A nanobody against a Massilia DUF3293 protein

The target is a DUF3293 domain-containing protein from an unclassified Massilia, and the chain used here may be just one domain of it.

Target sequence: MDTAIPPETVAAYLAADFIVDADPSFVMHIGQRCDAIAALGASCCAFITACNPLGEPADAAINEQRQAAFAQTLTERGLTYRTGAGCDPKEEWPCEPSFLILDLPLAEAKTMGQTLKQNAIVWCGADLVPQLILLR

The site takes in strand residues around Ile19 and Ala85, a helical stretch from Ala60 to Ala71, and several loops, including one from Lys90 to Cys95. The binder is a 113-residue nanobody, numbered sequentially along its chain rather than by an antibody scheme.

Starting nanobody: DVQLVESGGGLVQPGGSLRLSCAASESISSGDPMAWYRQGPGEQRELVAVILGGGSTYYADSVKGRFTISRDNAKNMVYLLMSNLRPEDTAVYYCNRGGYGPWGQGTQVTVSS

Backbone model:
């Protein structure tokens, strides 16, 4: 299936560490079962950022404003979320502040990521295996 | 306009410890991840440790169990406590808002037998 996302960008997403602010904290990796997710008590979850729409680097201050607005939206919708970050310790691309959103069904997660003009999101269902979902 | 100034580097023997400090010139959002990176001779800069606003931490495998990142949001400070240092840890260490430049001058850590 073709995508408008550059192949090196998709590869970077697949290799990234998706860090979750929990007690204890944990890291998700695409395609690897993450048992720590089960402790959150959710039926599914989505890892989504408002930073760097279309993968185009923006000012930290602009991304901070985007993340703050996104958090407000989550709160207004009554969604439970945890802070997180997508990082690549072997690449030179920046860590992106993100949210792990609990109990967000895949269809709604895709819509949310599309509204935020994101290339991709991470979604995890009952199998506890995070999946990369391309939105373009 | 936020400036990040790294300090605390130096020469240390293998097995030794150092504490690096990162001072921000202005308040940093508690929501921003803060990170330490390092760049060894002839190498690309690599992520060492990340701390999220809620206090959760992440470490590269090469430093896990030996390094501790912390932050004091009230003082606009980020720290890296490095223990059991090895020659491979020799590098210039940089503090950054998760890799969103600009990069400071960093602080040199040299681990030499």

Every structure and every effect on binding described here is computed, and none has been measured. Each mutant is built on the best design so far, which I call the parent. At the outset, the model cannot place the nanobody on the target with confidence.

We begin with L52V, in the binder's CDR2, where the leucine has no contacts we can trust. The predicted effect on target engagement is a reduction relative to the parent. The mutant has no reliable placement either, so the structures offer no explanation, and Leu52 stays.

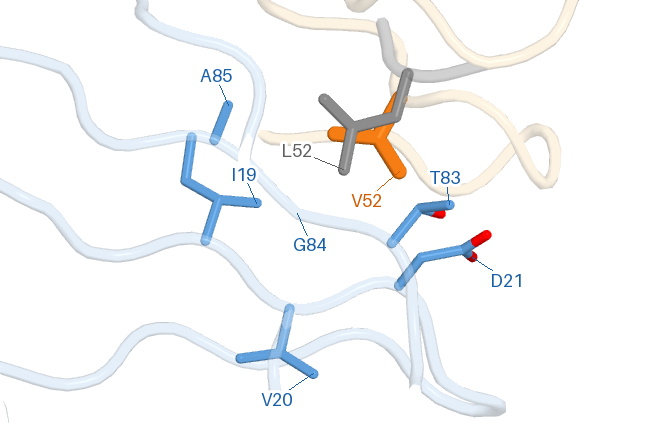
L52V near target Ile19, Asp21 and Gly84, with the old side chain in gray, the new one in orange and target residues in blue. In every panel, a dashed line is a polar contact in that particular model; a bond that most other predictions lack is treated as absent in the text.

Y58F removes the hydroxyl from another CDR2 residue whose partners are so far undefined. Against the parent, it is predicted to leave the nanobody a poorer binder. The docking remains uncertain, so I cannot tie the loss to a particular contact. The tyrosine is kept.

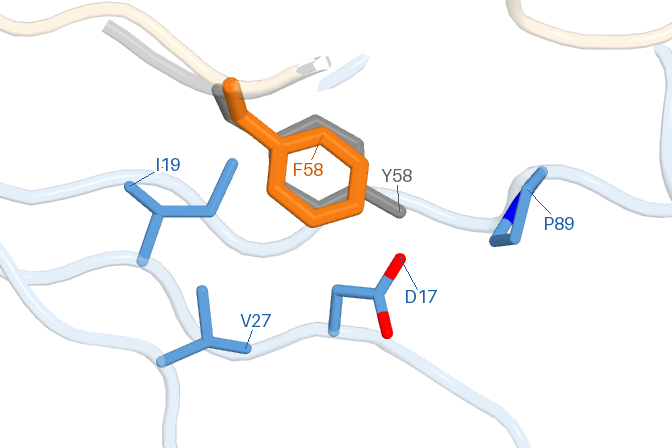
Y58F with target Asp17, Ile19 and Val27.

G31L adds a side chain in CDR1, at a glycine that likewise has no assignable contacts. It makes the predicted interaction much stronger. The nanobody now adopts a defined pose, with Leu31 against the target's helical Ala68 and strand residue Phe99. The leucine probably anchors the loop by covering a nonpolar patch that glycine cannot reach. This mutant becomes the parent.

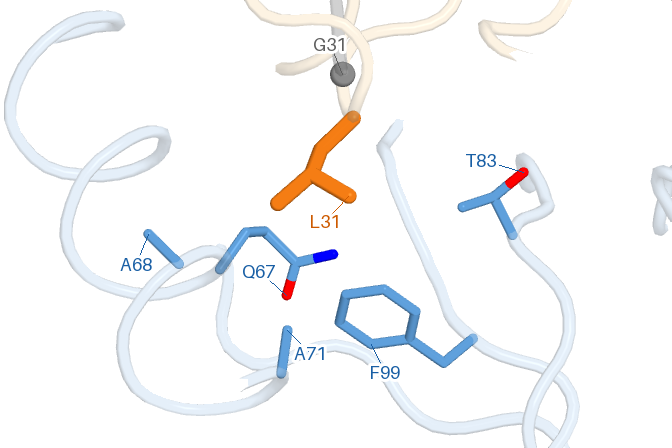
G31L with target Ala68, Ala71 and Phe99.

V50M lengthens a CDR2 residue that rests on target Ile19. In the model, this replacement severely impairs binding. Met50 lies against target Cys95 instead, and the interface rearranges. The binder gains hydrogen bonds from the Ser29 backbone to Glu64 and from Tyr100 to Asn63. However, its Pro33 leaves Ala85, Tyr100 leaves Asn52, and Tyr58 loses a hydrogen bond to Asp17. The longer side chain seems to disturb the overall fit, so Val50 stays.

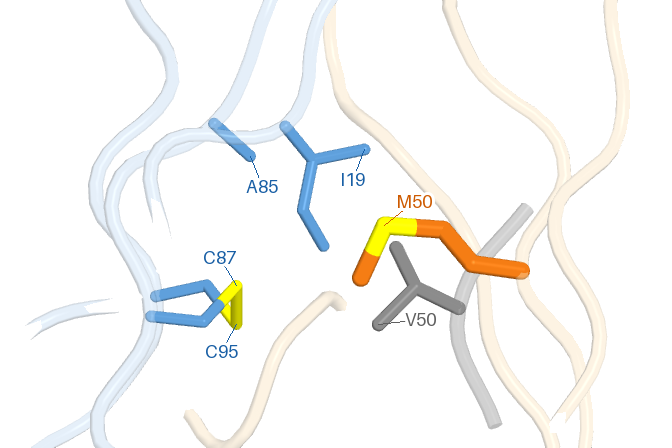
V50M with target Ile19, Ala85 and Cys95.

G98L alters a CDR3 glycine that only grazes target Cys95. Grafting it onto the parent greatly loosens the predicted grip. The model no longer settles on a pose. There may be no room for leucine here, or the loop may need a backbone conformation that favors glycine, which is retained.

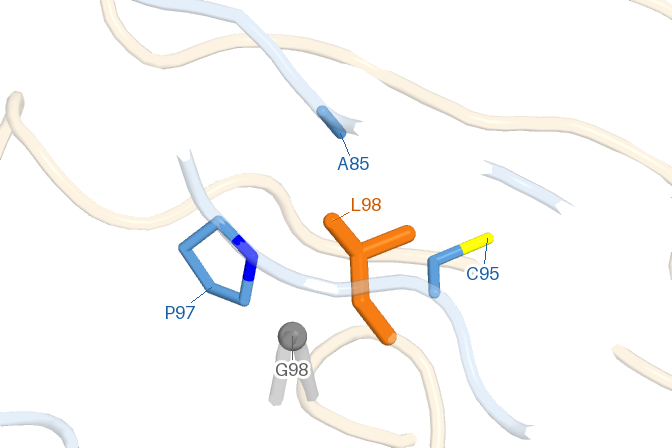
G98L with target Ala85, Cys95 and Pro97.

The next change is S29H, at a CDR1 serine lying against target Glu64. The computed outcome for binding is a steep decline. His29 finds no steady partner, and although framework Trp103 picks up target Glu91, Leu31 comes away from Ala68 and Phe99, and Pro33 from Ala85. The bulkier ring apparently unseats CDR1, and the parent stands.

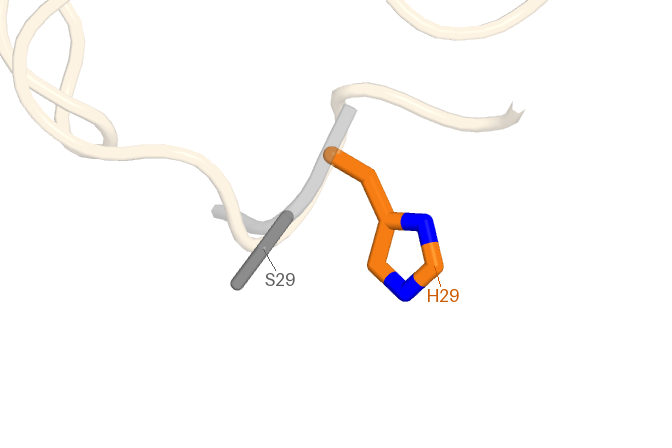
S29H, with the old binder laid onto the new pose and no target residue close enough to draw.

S29F+L52I+S56M changes both CDR1 and CDR2. In the parent, Ser29 touches target Glu64 and Leu52 lies across Val20, Asp21 and Gly84. Ser56 sits against Asp21, hydrogen bonding to it and to the backbone of Ala22. Predicted engagement is sharply reduced, and no trustworthy pose survives. Methionine cannot reproduce the serine's hydrogen bonds, but any of these replacements could be responsible, and none is kept.

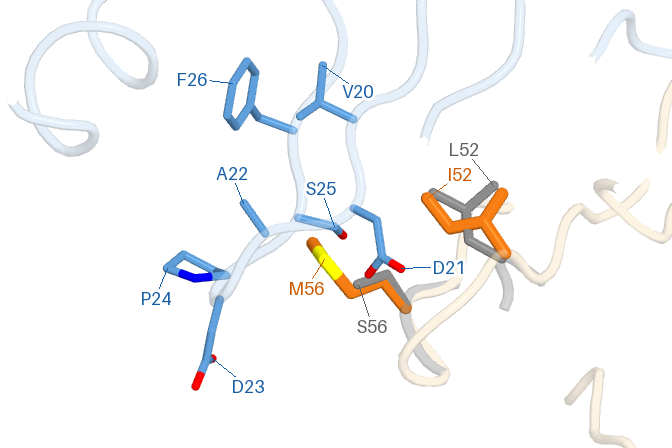
L52I+S56M from this mutant, laid onto the parent's pose beside target Val20, Asp21, Ala22 and Ser25.

L52H puts an imidazole where the leucine meets target Val20, Asp21 and Gly84. The mutant is predicted to be a far poorer binder than the parent. It cannot be docked with confidence, and my guess is that a polar ring is badly suited to covering this largely nonpolar strand surface. The parent is unchanged.

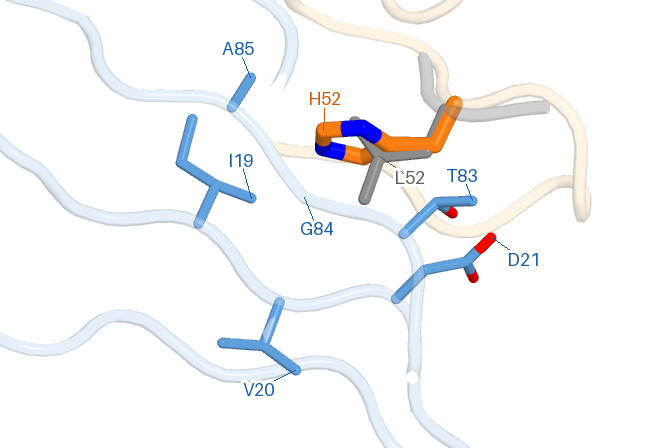
L52H laid onto the parent's pose, with target Val20, Asp21 and Gly84.

S29H+S56P+G98M replaces the serine at target Glu64, the serine bonded to Asp21 and Ala22, and the glycine beside Cys95. Together they make the modelled interaction much weaker, and the pose again becomes uncertain. S29H was already damaging alone, proline has no hydroxyl to offer, and methionine adds bulk where leucine fared badly. Their shares cannot be separated, and all are dropped.

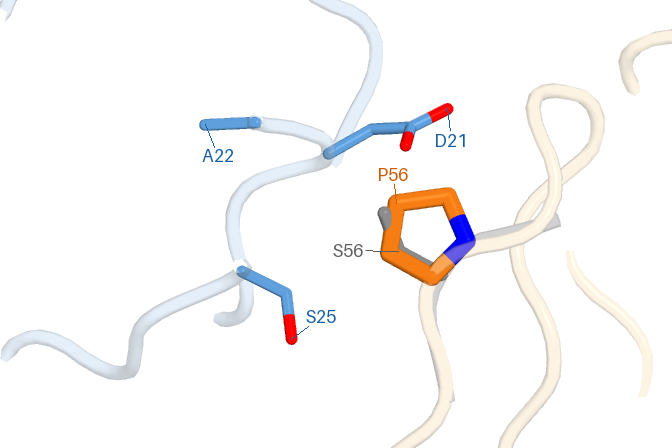
S56P from this mutant, laid onto the parent's pose near target Asp21, Ala22 and Ser25.

G99A adds a methyl group to a CDR3 glycine that brushes target Pro94 and Cys95. According to the model, it improves binding. Ala99 nestles against target Cys51 and Glu96, while its backbone hydrogen bonds to Asn63 and to the backbone of Cys95. The neighboring Tyr100 moves from Asn52 onto Asn63, Glu64 and Pro97, while Ser29 loses Glu64 and Leu31 loses Ala68. Alanine plausibly steadies the loop in a shape that presents its backbone to the target. This is the new parent.

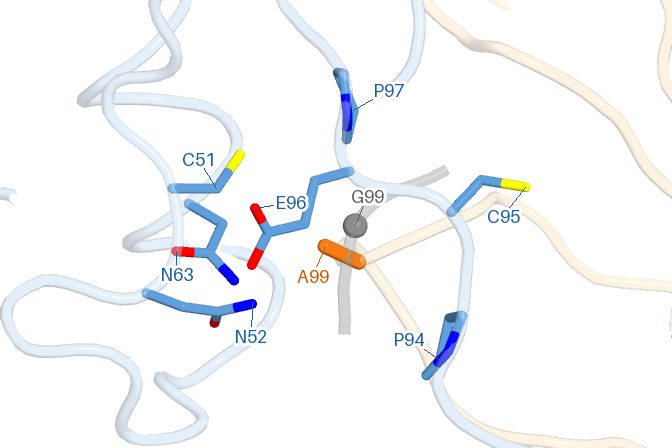
G99A with target Cys51, Asn63, Cys95 and Glu96.

L52Y returns to the CDR2 leucine, which now contacts target Ile19, Asp21 and Gly84. Introducing it is predicted to loosen the grip drastically. With no dependable pose to inspect, either the ring's size or its hydroxyl could be at fault, and the replacement is discarded.

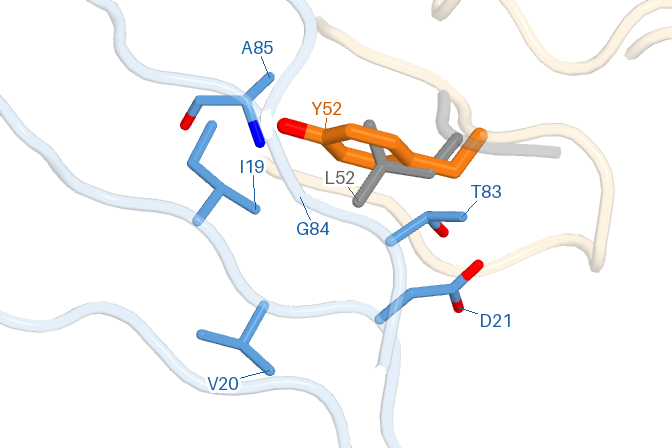
L52Y laid onto the parent's pose, with target Ile19, Asp21 and Gly84.

L52F+G54S+G101S changes that same leucine, a CDR2 glycine whose backbone hydrogen bonds to target Asp21, and a CDR3 glycine at the edge of Ala60. The predicted outcome is an improvement in binding. Phe52 spreads over target Ile19, Val20, Asp21, Thr83 and Gly84, Ser54 hydrogen bonds to Asp21, and Ser101 only skims Ala60 and Pro94. Meanwhile Val50 leaves Ile19, Ser56 stops packing against Asp21, and Tyr58 loses its bond to Asp17.

No single replacement can take the credit, and all three pass into the new parent. Still, phenylalanine is accommodated in this company, which suggests that tyrosine's trouble was its hydroxyl. A nonpolar side chain without a β-branch would fit everything seen at position 52.

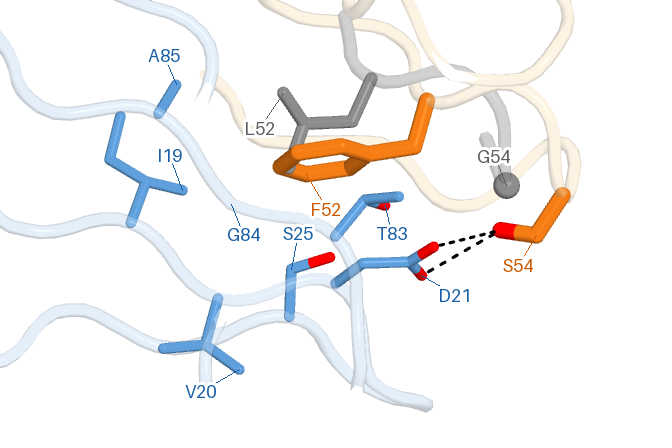
L52F+G54S from this mutant, with target Ile19, Val20, Asp21, Thr83 and Gly84.

S54K exchanges the serine bonded to target Asp21 for a long, positively charged residue. Computed engagement falls relative to the parent. Despite the nearby carboxylate, Lys54 makes no lasting contact, and Ser56 loses its bond to the Ala22 backbone. Lysine is probably too long and mobile for an interaction at such close range, so Ser54 stays.

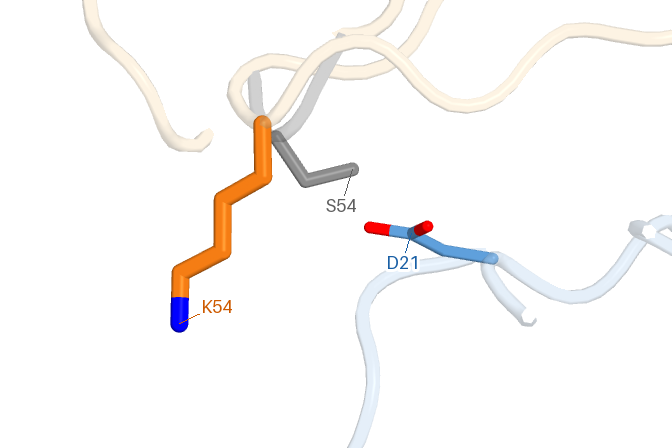
S54K with target Asp21.

Y100N shrinks a CDR3 residue that lies against target Asn63, Glu64, Gln67 and Pro97. It is predicted to make the nanobody a better binder. Asn100 takes different partners, touching Pro57 and hydrogen bonding to the backbone of Ala58. Elsewhere, Leu31 regains Ala68, framework Tyr37 reaches Pro94, and Ala99 trades packing on Glu96 for packing on Asn63. Removing the large ring may let the surrounding interface seat more snugly. The mutant becomes the parent.

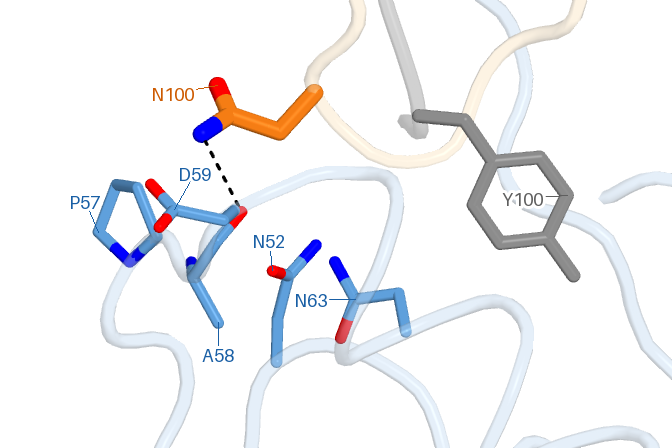
Y100N, with the old binder laid onto the new pose, near target Pro57, Ala58 and Asn63.

S56T adds a methyl to the serine that hydrogen bonds to target Asp21 and the Ala22 backbone. The predicted interaction is neither appreciably stronger nor weaker. Thr56 keeps the bond to Asp21 and touches Ser25, but lacks the bond to Ala22. These differences may roughly cancel, and the serine is retained.

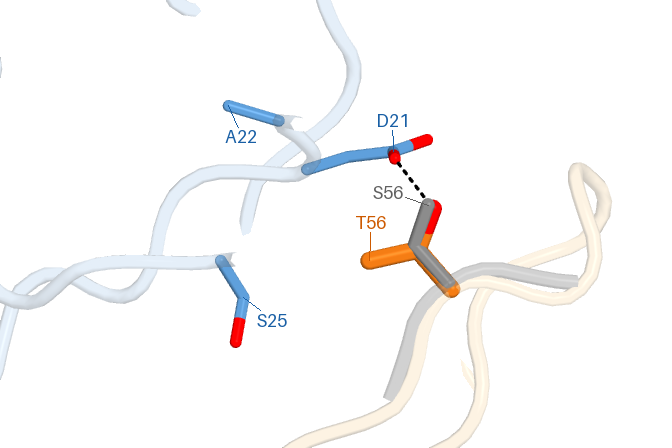
S56T with target Asp21, Ala22 and Ser25.

The best design overall therefore carries G31L+L52F+G54S+G99A+Y100N+G101S. It has a confidently modelled interface and is predicted to bind far better than the starting nanobody.

Final nanobody: DVQLVESGGGLVQPGGSLRLSCAASESISSLDPMAWYRQGPGEQRELVAVIFGSGSTYYADSVKGRFTISRDNAKNMVYLLMSNLRPEDTAVYYCNRGANSPWGQGTQVTVSS

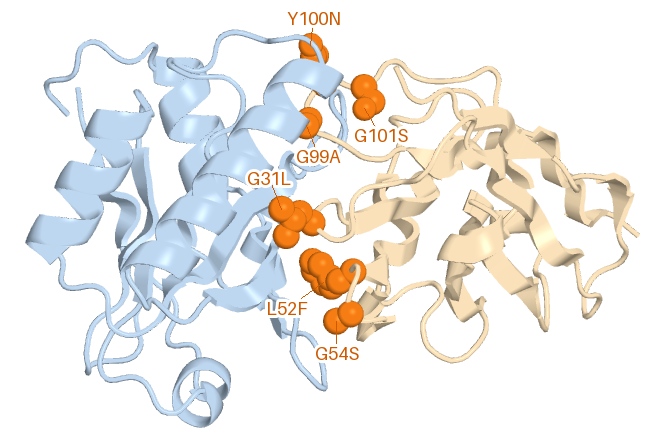
The whole final complex, with the target in pale blue, the binder in pale orange and the side chains that differ from the start as orange spheres.

For this target, the predictions favor nonpolar anchors in CDR1 and CDR2. The clearest is binder Leu31, which ends up against target Ala68, Ala71 and Phe99. The other is phenylalanine or leucine at position 52, covering the strands around Ile19 and Gly84. Beside it, short hydroxyl side chains suit target Asp21, with serine at 54 and serine or threonine at 56. In CDR3, the predictions favor compact residues: Gly98, Ala99 with its backbone bonded to target Asn63 and Cys95, and Asn100 reaching the Ala58 backbone.

Other contacts are present in the model but were never varied. Binder Arg97 forms a salt bridge with target Glu64, although binder Asp32 brings a like charge close to that glutamate. Framework Tyr37, Leu47 and Trp103 together cover target Cys87 and the loop from Trp93 to Cys95.

The predictions argue against added bulk at binder positions 29, 50 and 98, polar rings at 52, and lysine at 54. More tentatively, since the evidence comes from uncertain poses, they also disfavor β-branching at 52 and removing the hydroxyl of Tyr58.